Researcher: The target is a DUF4351 domain-containing protein from Alcaligenaceae, possibly just one domain of it.

Target sequence: MSYVTSVERVRLKREREEGKVEGRAEGKAEGKTEGFAALLSTLIARKFGVLPDWAKVRLVAADDVTLNRWAEQILDAQCIEDVFK

Starting nanobody, numbered sequentially along the chain: EVQLVESGGGLVQPGGSLRLSCAASDYILRFFIPGWYRQAPGKGREFVAAIFRGGFTIYADSVKGRFTISRDNSKNTVYLQMNSLRAEDTAVYYCAATETGRRSLIYWGQGTQVTVSS

Modeller: All structures and binding effects discussed here are computed predictions, not laboratory measurements.

Researcher: The first variant is F56D/T98F/E99T/T100F. In the nanobody's CDR2, F56 lies against target E34 and A38, its backbone hydrogen-bonding to E34. In CDR3, T98 touches target V60 and A61, T100 touches A61, and E99 grazes it. What happens?

Modeller: It is a predicted loss, with no reliable placement on the target. Aspartate may be repelled by E34, or the new rings may crowd V60 and A61, but the swaps can't be judged separately. The starting design remains the incumbent.

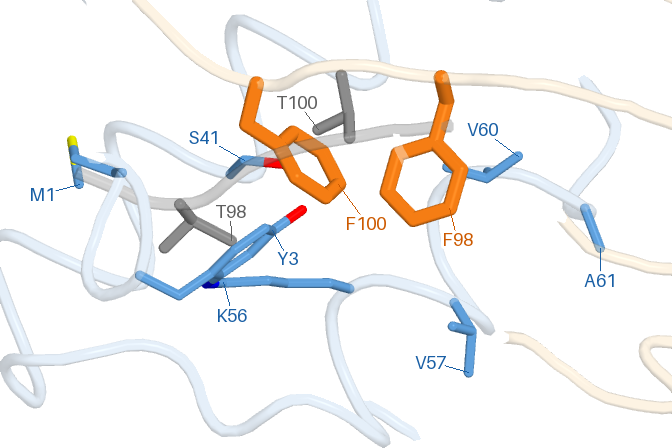
Binder swaps T98F and T100F near target V60 and A61, with old side chains gray, new ones orange and target residues blue. These views use one predicted model apiece and draw its polar contacts as dashes; the text goes by what most predictions agree on, which may be fewer bonds.

Researcher: What about I58R? This CDR2 isoleucine rests against target K56.

Modeller: The modelled interface deteriorates, and the binding position becomes uncertain. Isoleucine can lie along the lysine's hydrocarbon stem, whereas arginine probably brings positive charges too close together. We keep isoleucine.

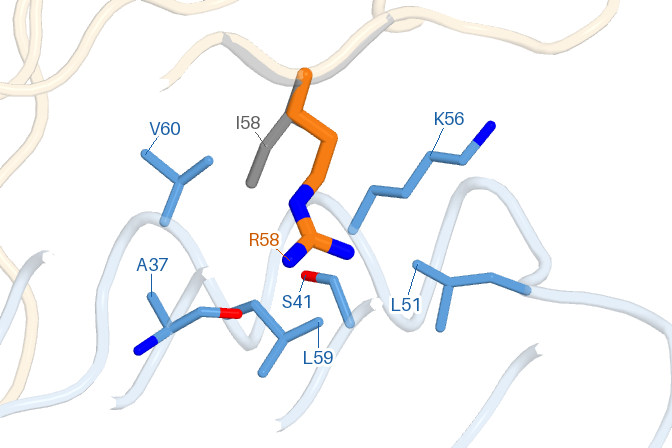
I58R, laid onto the earlier pose, near target L51, K56 and V60.

Researcher: G54 in CDR2 hydrogen-bonds to target E34 through its backbone. How does G54W do?

Modeller: It gives a predicted loss and no dependable pose, so glycine stays. The loop runs close to the target helix here, and tryptophan may simply not fit.

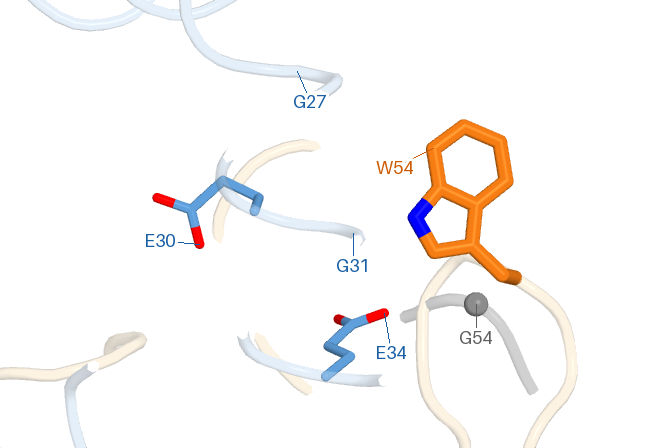
G54W beside target E30, G31 and E34.

Researcher: And T100R, replacing the CDR3 threonine that touches target A61?

Modeller: A predicted gain makes this the incumbent. Arginine forms a salt bridge with target E30 and both hydrogen-bonds to and leans on target T33. Binder R53 also settles against E30. Length and positive charge likely let arginine reach an acidic helix face that threonine cannot.

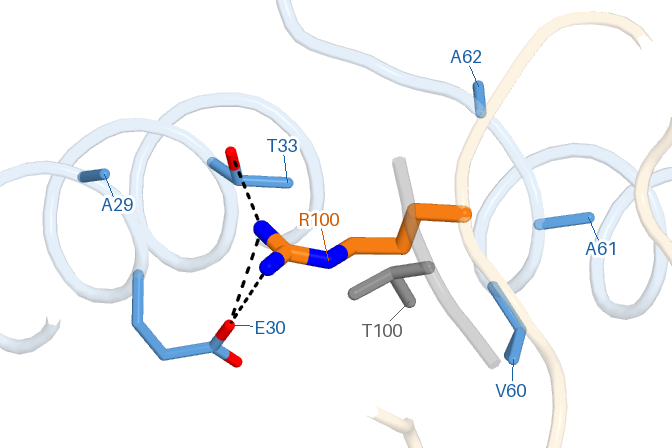
T100R with target E30, T33 and A61.

Researcher: Take Y59N. The backbone of this CDR2 tyrosine hydrogen-bonds to target K56.

Modeller: The modelled interface deteriorates sharply, leaving no trustworthy pose, and the swap is dropped. Asparagine has the same backbone atoms, so that contact doesn't explain it. Perhaps the ring supports the nanobody's own structure.

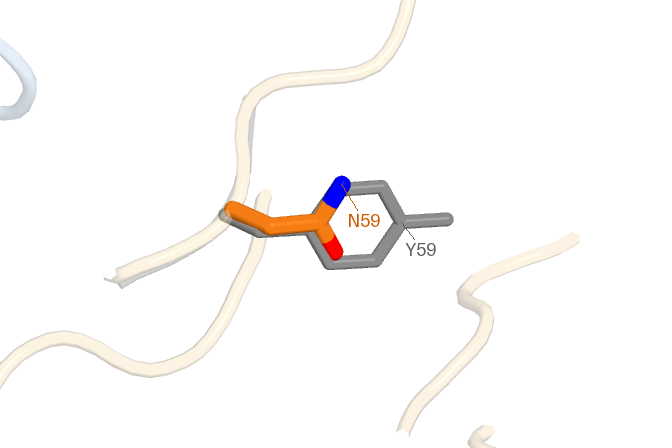
Y59N, with no target residue close enough to be drawn.

Researcher: How about R100L? The arginine pairs with target E30 and contacts T33.

Modeller: That brings a large predicted loss, and the nanobody has no clear placement. Leucine offers hydrocarbon surface but no charge or hydrogen-bonding tip, which suggests that surface alone is insufficient. Arginine stays.

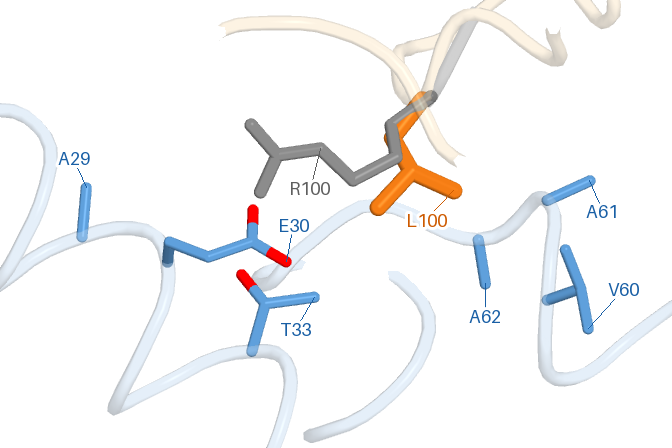
R100L, laid onto the earlier pose, near target E30, T33 and A61.

Researcher: In CDR1, I33 sits against target V60. What does I33V do?

Modeller: The modelled interface improves, and the swap is carried forward. Valine still touches V60, so the contacts offer no clear explanation. A slightly smaller hydrophobic group may let the surfaces fit more comfortably.

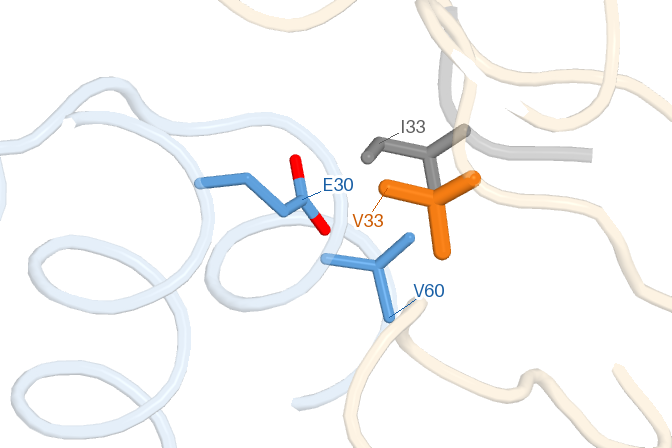
I33V near target E30 and V60.

Researcher: And I58L, at the position lying against target K56?

Modeller: This is a predicted gain and becomes the incumbent. Leucine keeps the K56 contact. It matches isoleucine in size but branches farther from the backbone, so shape is the likely difference.

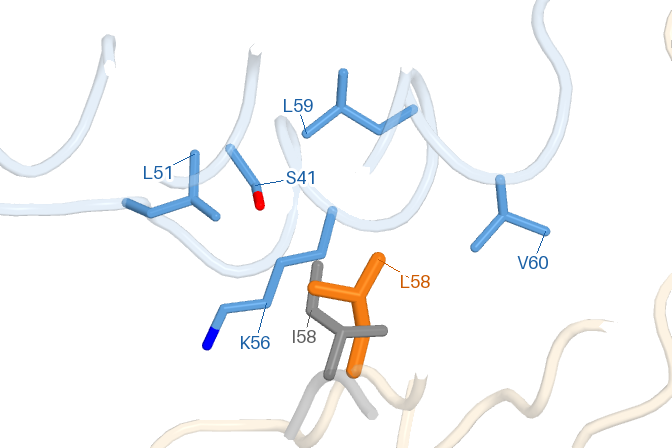
I58L among target L51, K56, L59 and V60.

Researcher: Suppose that leucine, resting on target K56, becomes asparagine: L58N.

Modeller: The predicted loss is large, with no settled pose, so we keep leucine. Asparagine has a similar outline but is polar. Taken with the arginine result, this suggests the site favors a nonpolar side chain.

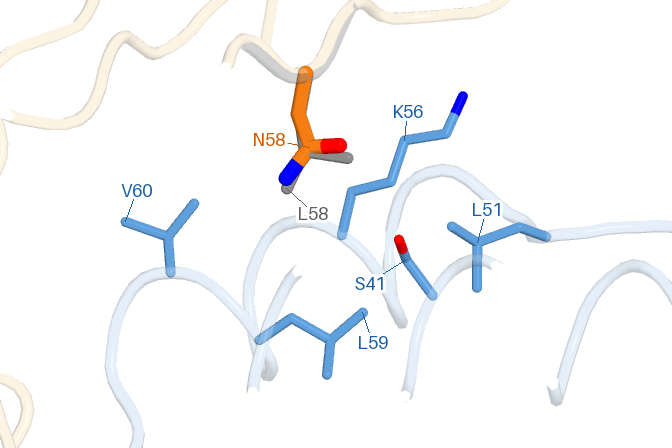
L58N, laid onto the earlier pose, near target L51, K56 and V60.

Researcher: F52 in CDR2 lies across target E34, A37 and V60. What comes of F52Q?

Modeller: The modelled interface deteriorates badly and the pose cannot be trusted. A flexible amide probably covers this largely nonpolar patch less well than a flat ring. The incumbent stands.

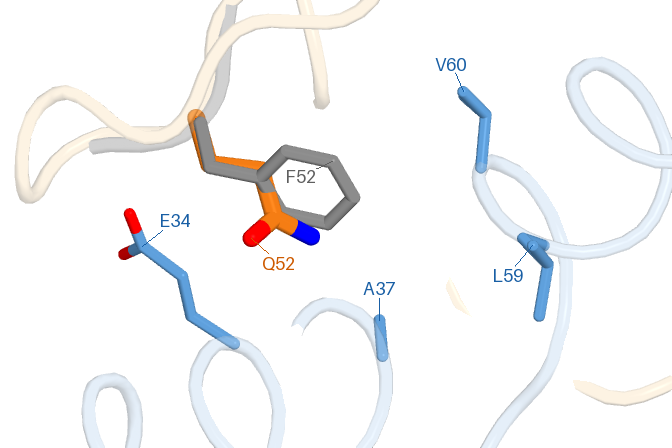
F52Q, laid onto the earlier pose, near target E34, A37 and V60.

Researcher: What if the same ring, with the same contacts, undergoes F52R?

Modeller: Again there is a large predicted loss, and the swap is discarded. Arginine does form a salt bridge with target E30, touches E34 and V60, and hydrogen-bonds to the backbone of V60 and A62. Binder R53 also pairs with target E26, while binder F56 and L58 reach V60.

But the A37 contact goes, binder T98 leaves V60, R100 leaves target T33, and binder D61 loses its backbone hydrogen bond to target D53. The added polar contacts apparently cannot make up for the missing ring and the rearrangement.

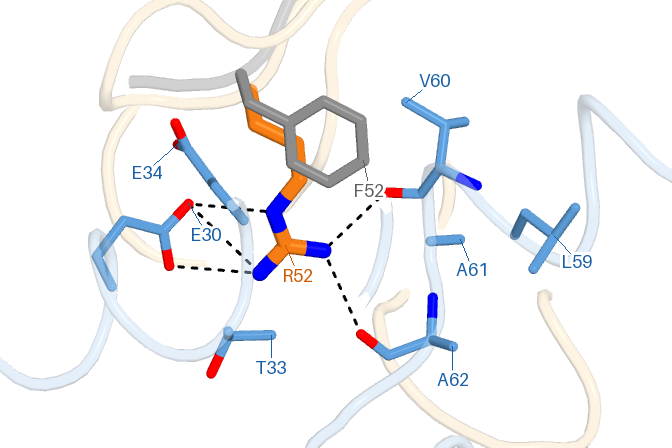
F52R with target E30, E34, V60 and A62.

Researcher: Consider R30H/F56H/R100Y/G101W. Binder R30, in CDR1, forms a salt bridge with target E26, and F56 covers E34 and A38. In the incumbent, R100 lies along target T33, V60, A61 and A62, while G101 hydrogen-bonds to A61, backbone to backbone.

Modeller: A large predicted loss follows, without a credible pose, and none of these is kept. Removing arginines near an acidic helix could hurt, as could bulk at G101, but no single swap can be blamed.

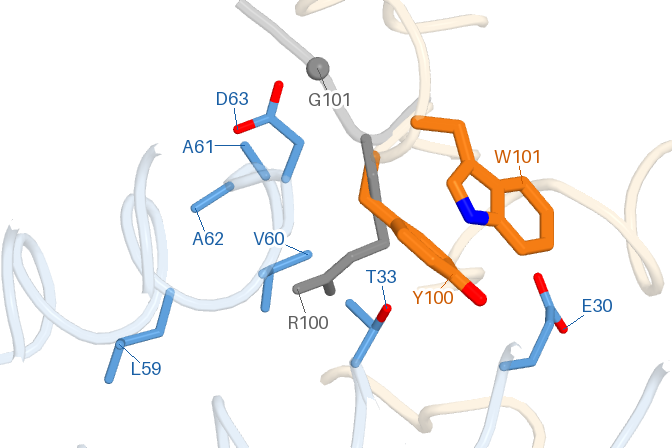
R100Y and G101W, laid onto the earlier pose, near target T33, A61 and D63.

Researcher: And F52N/R53D/F56H/R100V? F52 covers target E34, A37 and V60, R53 in CDR2 leans on E30, and F56 and R100 sit as just described.

Modeller: The modelled interface deteriorates severely, with no convincing placement. The variant removes hydrophobic rings, shortens position 100 and puts a negative charge by target E30. Any of these might contribute, and the incumbent is unchanged.

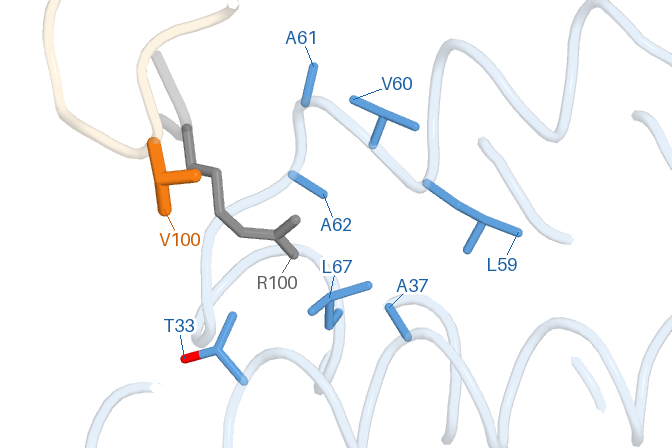
R100V, laid onto the earlier pose, near target T33, V60 and A61.

Researcher: What about F52Y alone, on the ring contacting target E34, A37 and V60?

Modeller: The prediction is essentially unchanged, so phenylalanine stays. Tyrosine keeps E34 and A37 and hydrogen-bonds to the backbone of target L59. However, it gives up V60, and binder R100 slips off T33. These changes may cancel out. Compared with glutamine and arginine, it suggests that the aromatic ring is what matters.

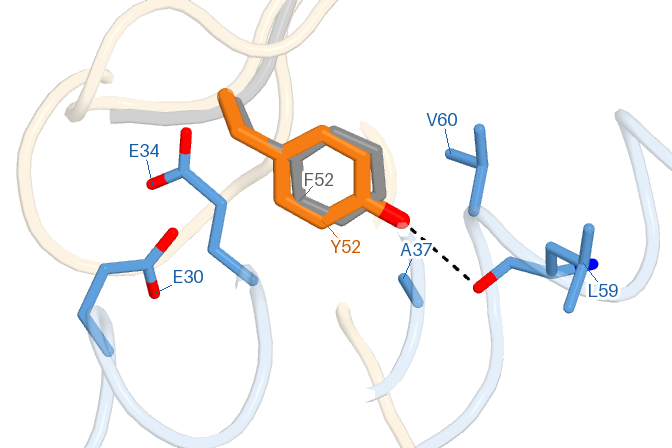
F52Y with target E34, A37, L59 and V60, the old binder laid onto the new pose.

Researcher: G101 in CDR3 shares a backbone hydrogen bond with target A61. How does G101S fare?

Modeller: The modelled interface holds level, and the incumbent stays. Serine makes the same bond, so there seems to be room for a small side chain but no reward for this one.

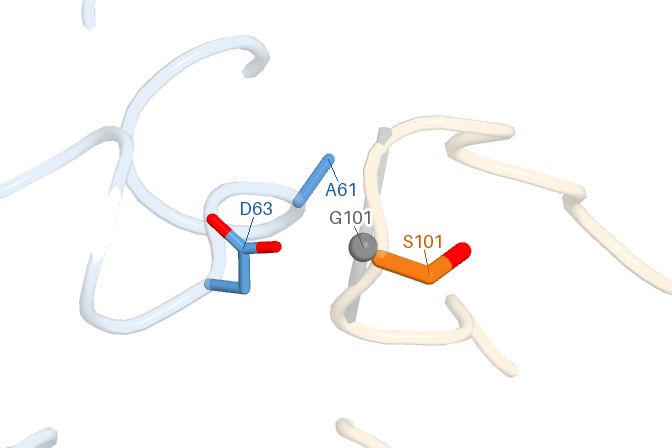
G101S beside target A61 and D63.

Researcher: Now F31N/F32L/F52Y/E99R. F31 and F32 in CDR1 have no lasting target contact, F52 covers target E34, A37 and V60, and E99 only brushes A61.

Modeller: Together they give a predicted gain and form the new incumbent. N31 grazes target E26, L32 makes no stable contact, and R99 still just brushes A61. Y52 lies on E34 and A37 and hydrogen-bonds to the L59 backbone.

F52Y was neutral alone, so the benefit presumably needs at least one of the others, though the contacts don't show which. Turning glutamate into arginine might suit the acidic surroundings, or the CDR1 swaps might adjust the loop.

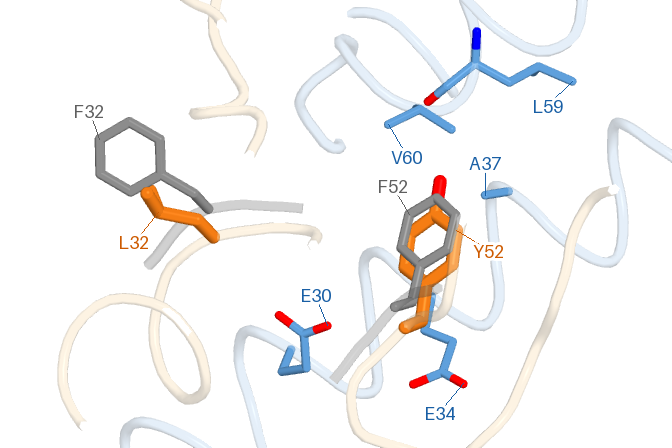
F52Y and F32L, shown with target E34, A37, L59 and V60.

Researcher: What does G54H do, at the glycine whose backbone bonds to target E34?

Modeller: It produces a predicted loss and is not kept. Histidine presses against target G31 and the pose shifts. Binder N31 and R53 gain hydrogen bonds to the backbone of target G27, and Y52 reaches A38. Meanwhile, positions 54 and 55 lose their backbone bonds to E34, Y52 loses its bond to L59, and R53 leaves E30. As with tryptophan, bulk seems to prevent the loop's close approach.

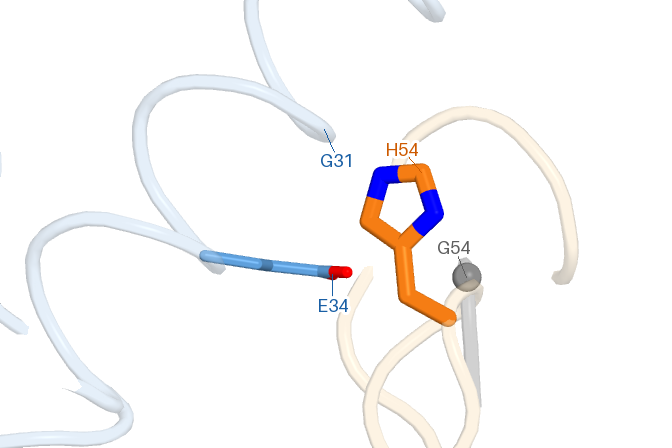
G54H next to target G31 and E34.

Researcher: And R53S, replacing the arginine that leans on target E30?

Modeller: There is no appreciable predicted change, so arginine remains. Serine hydrogen-bonds to E30, which may be an adequate substitute. A positive charge appears optional here.

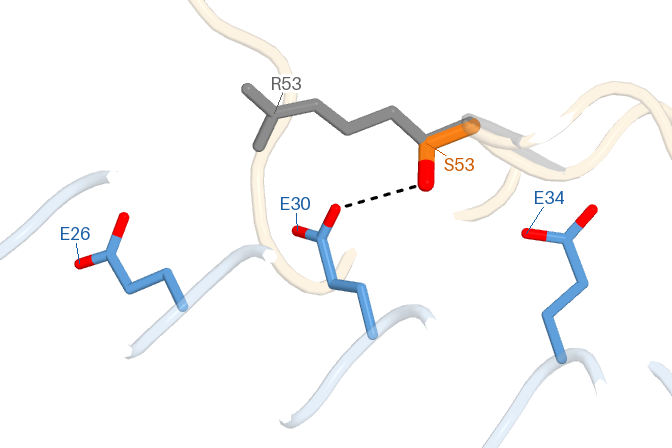
R53S near target E26, E30 and E34.

Researcher: How about L58I, at the leucine against target K56?

Modeller: The modelled interface deteriorates, and leucine is retained. Isoleucine still touches K56, so the contacts don't distinguish them. The result agrees with the earlier swap in the opposite direction, supporting a preference for leucine's shape.

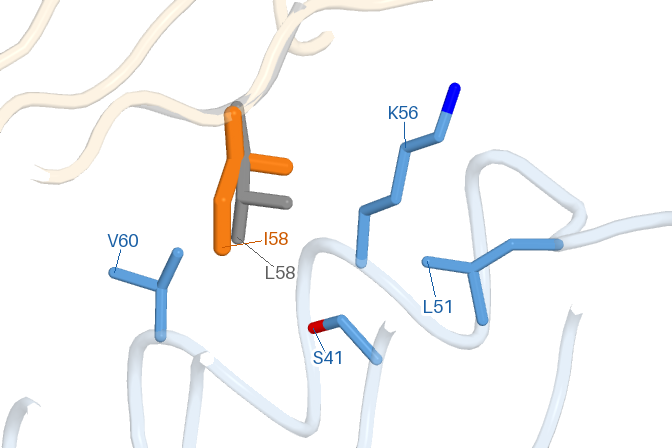
L58I near target L51, K56 and V60.

Researcher: Which design comes out best overall?

Modeller: The incumbent, carrying F31N/F32L/I33V/F52Y/I58L/E99R/T100R. It shows a large predicted gain over the start, and its interface is modelled with confidence.

Its sequence is: EVQLVESGGGLVQPGGSLRLSCAASDYILRNLVPGWYRQAPGKGREFVAAIYRGGFTLYADSVKGRFTISRDNSKNTVYLQMNSLRAEDTAVYYCAATRRGRRSLIYWGQGTQVTVSS

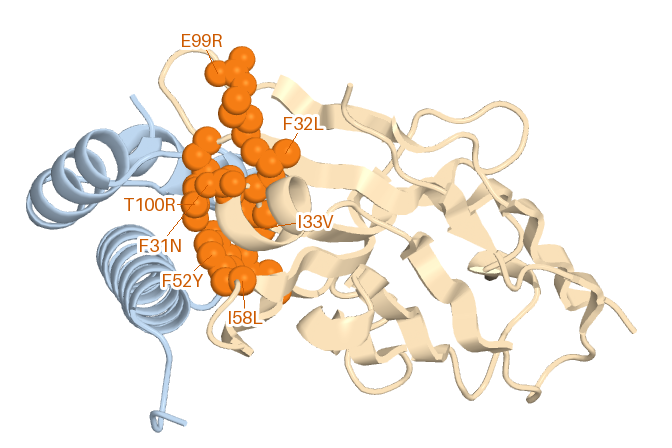
The whole final complex, with the target pale blue, the binder pale orange and side chains that differ from the start as orange spheres.

Researcher: What does this target want from a binder?

Modeller: The predictions favor a close nonpolar fit bordered by complementary charges. Binder position 52 needs an aromatic ring, phenylalanine or tyrosine, over target E34 and A37. Leucine at 58 and valine at 33 both do better than isoleucine, against target K56 and V60 respectively. Arginine is favored at 100, where it can reach target E30 and T33.

The backbone of binder G54, G55 and F56 holds target E34, that of Y59 holds K56, and that of G101 holds A61. Binder R30 pairs with target E26, framework D61 pairs with K56, F47 covers K56 and V57, and T98 covers V60 and A61, although none of those four is tested alone. Serine is tolerated at binder positions 53 and 101.

The predictions argue against bulk at 54, polar or charged residues at 58, nonaromatic replacements at 52, leucine at 100 and asparagine at 59. They also warn against counting on extra salt bridges or hydrogen bonds when these come at the cost of the existing fit.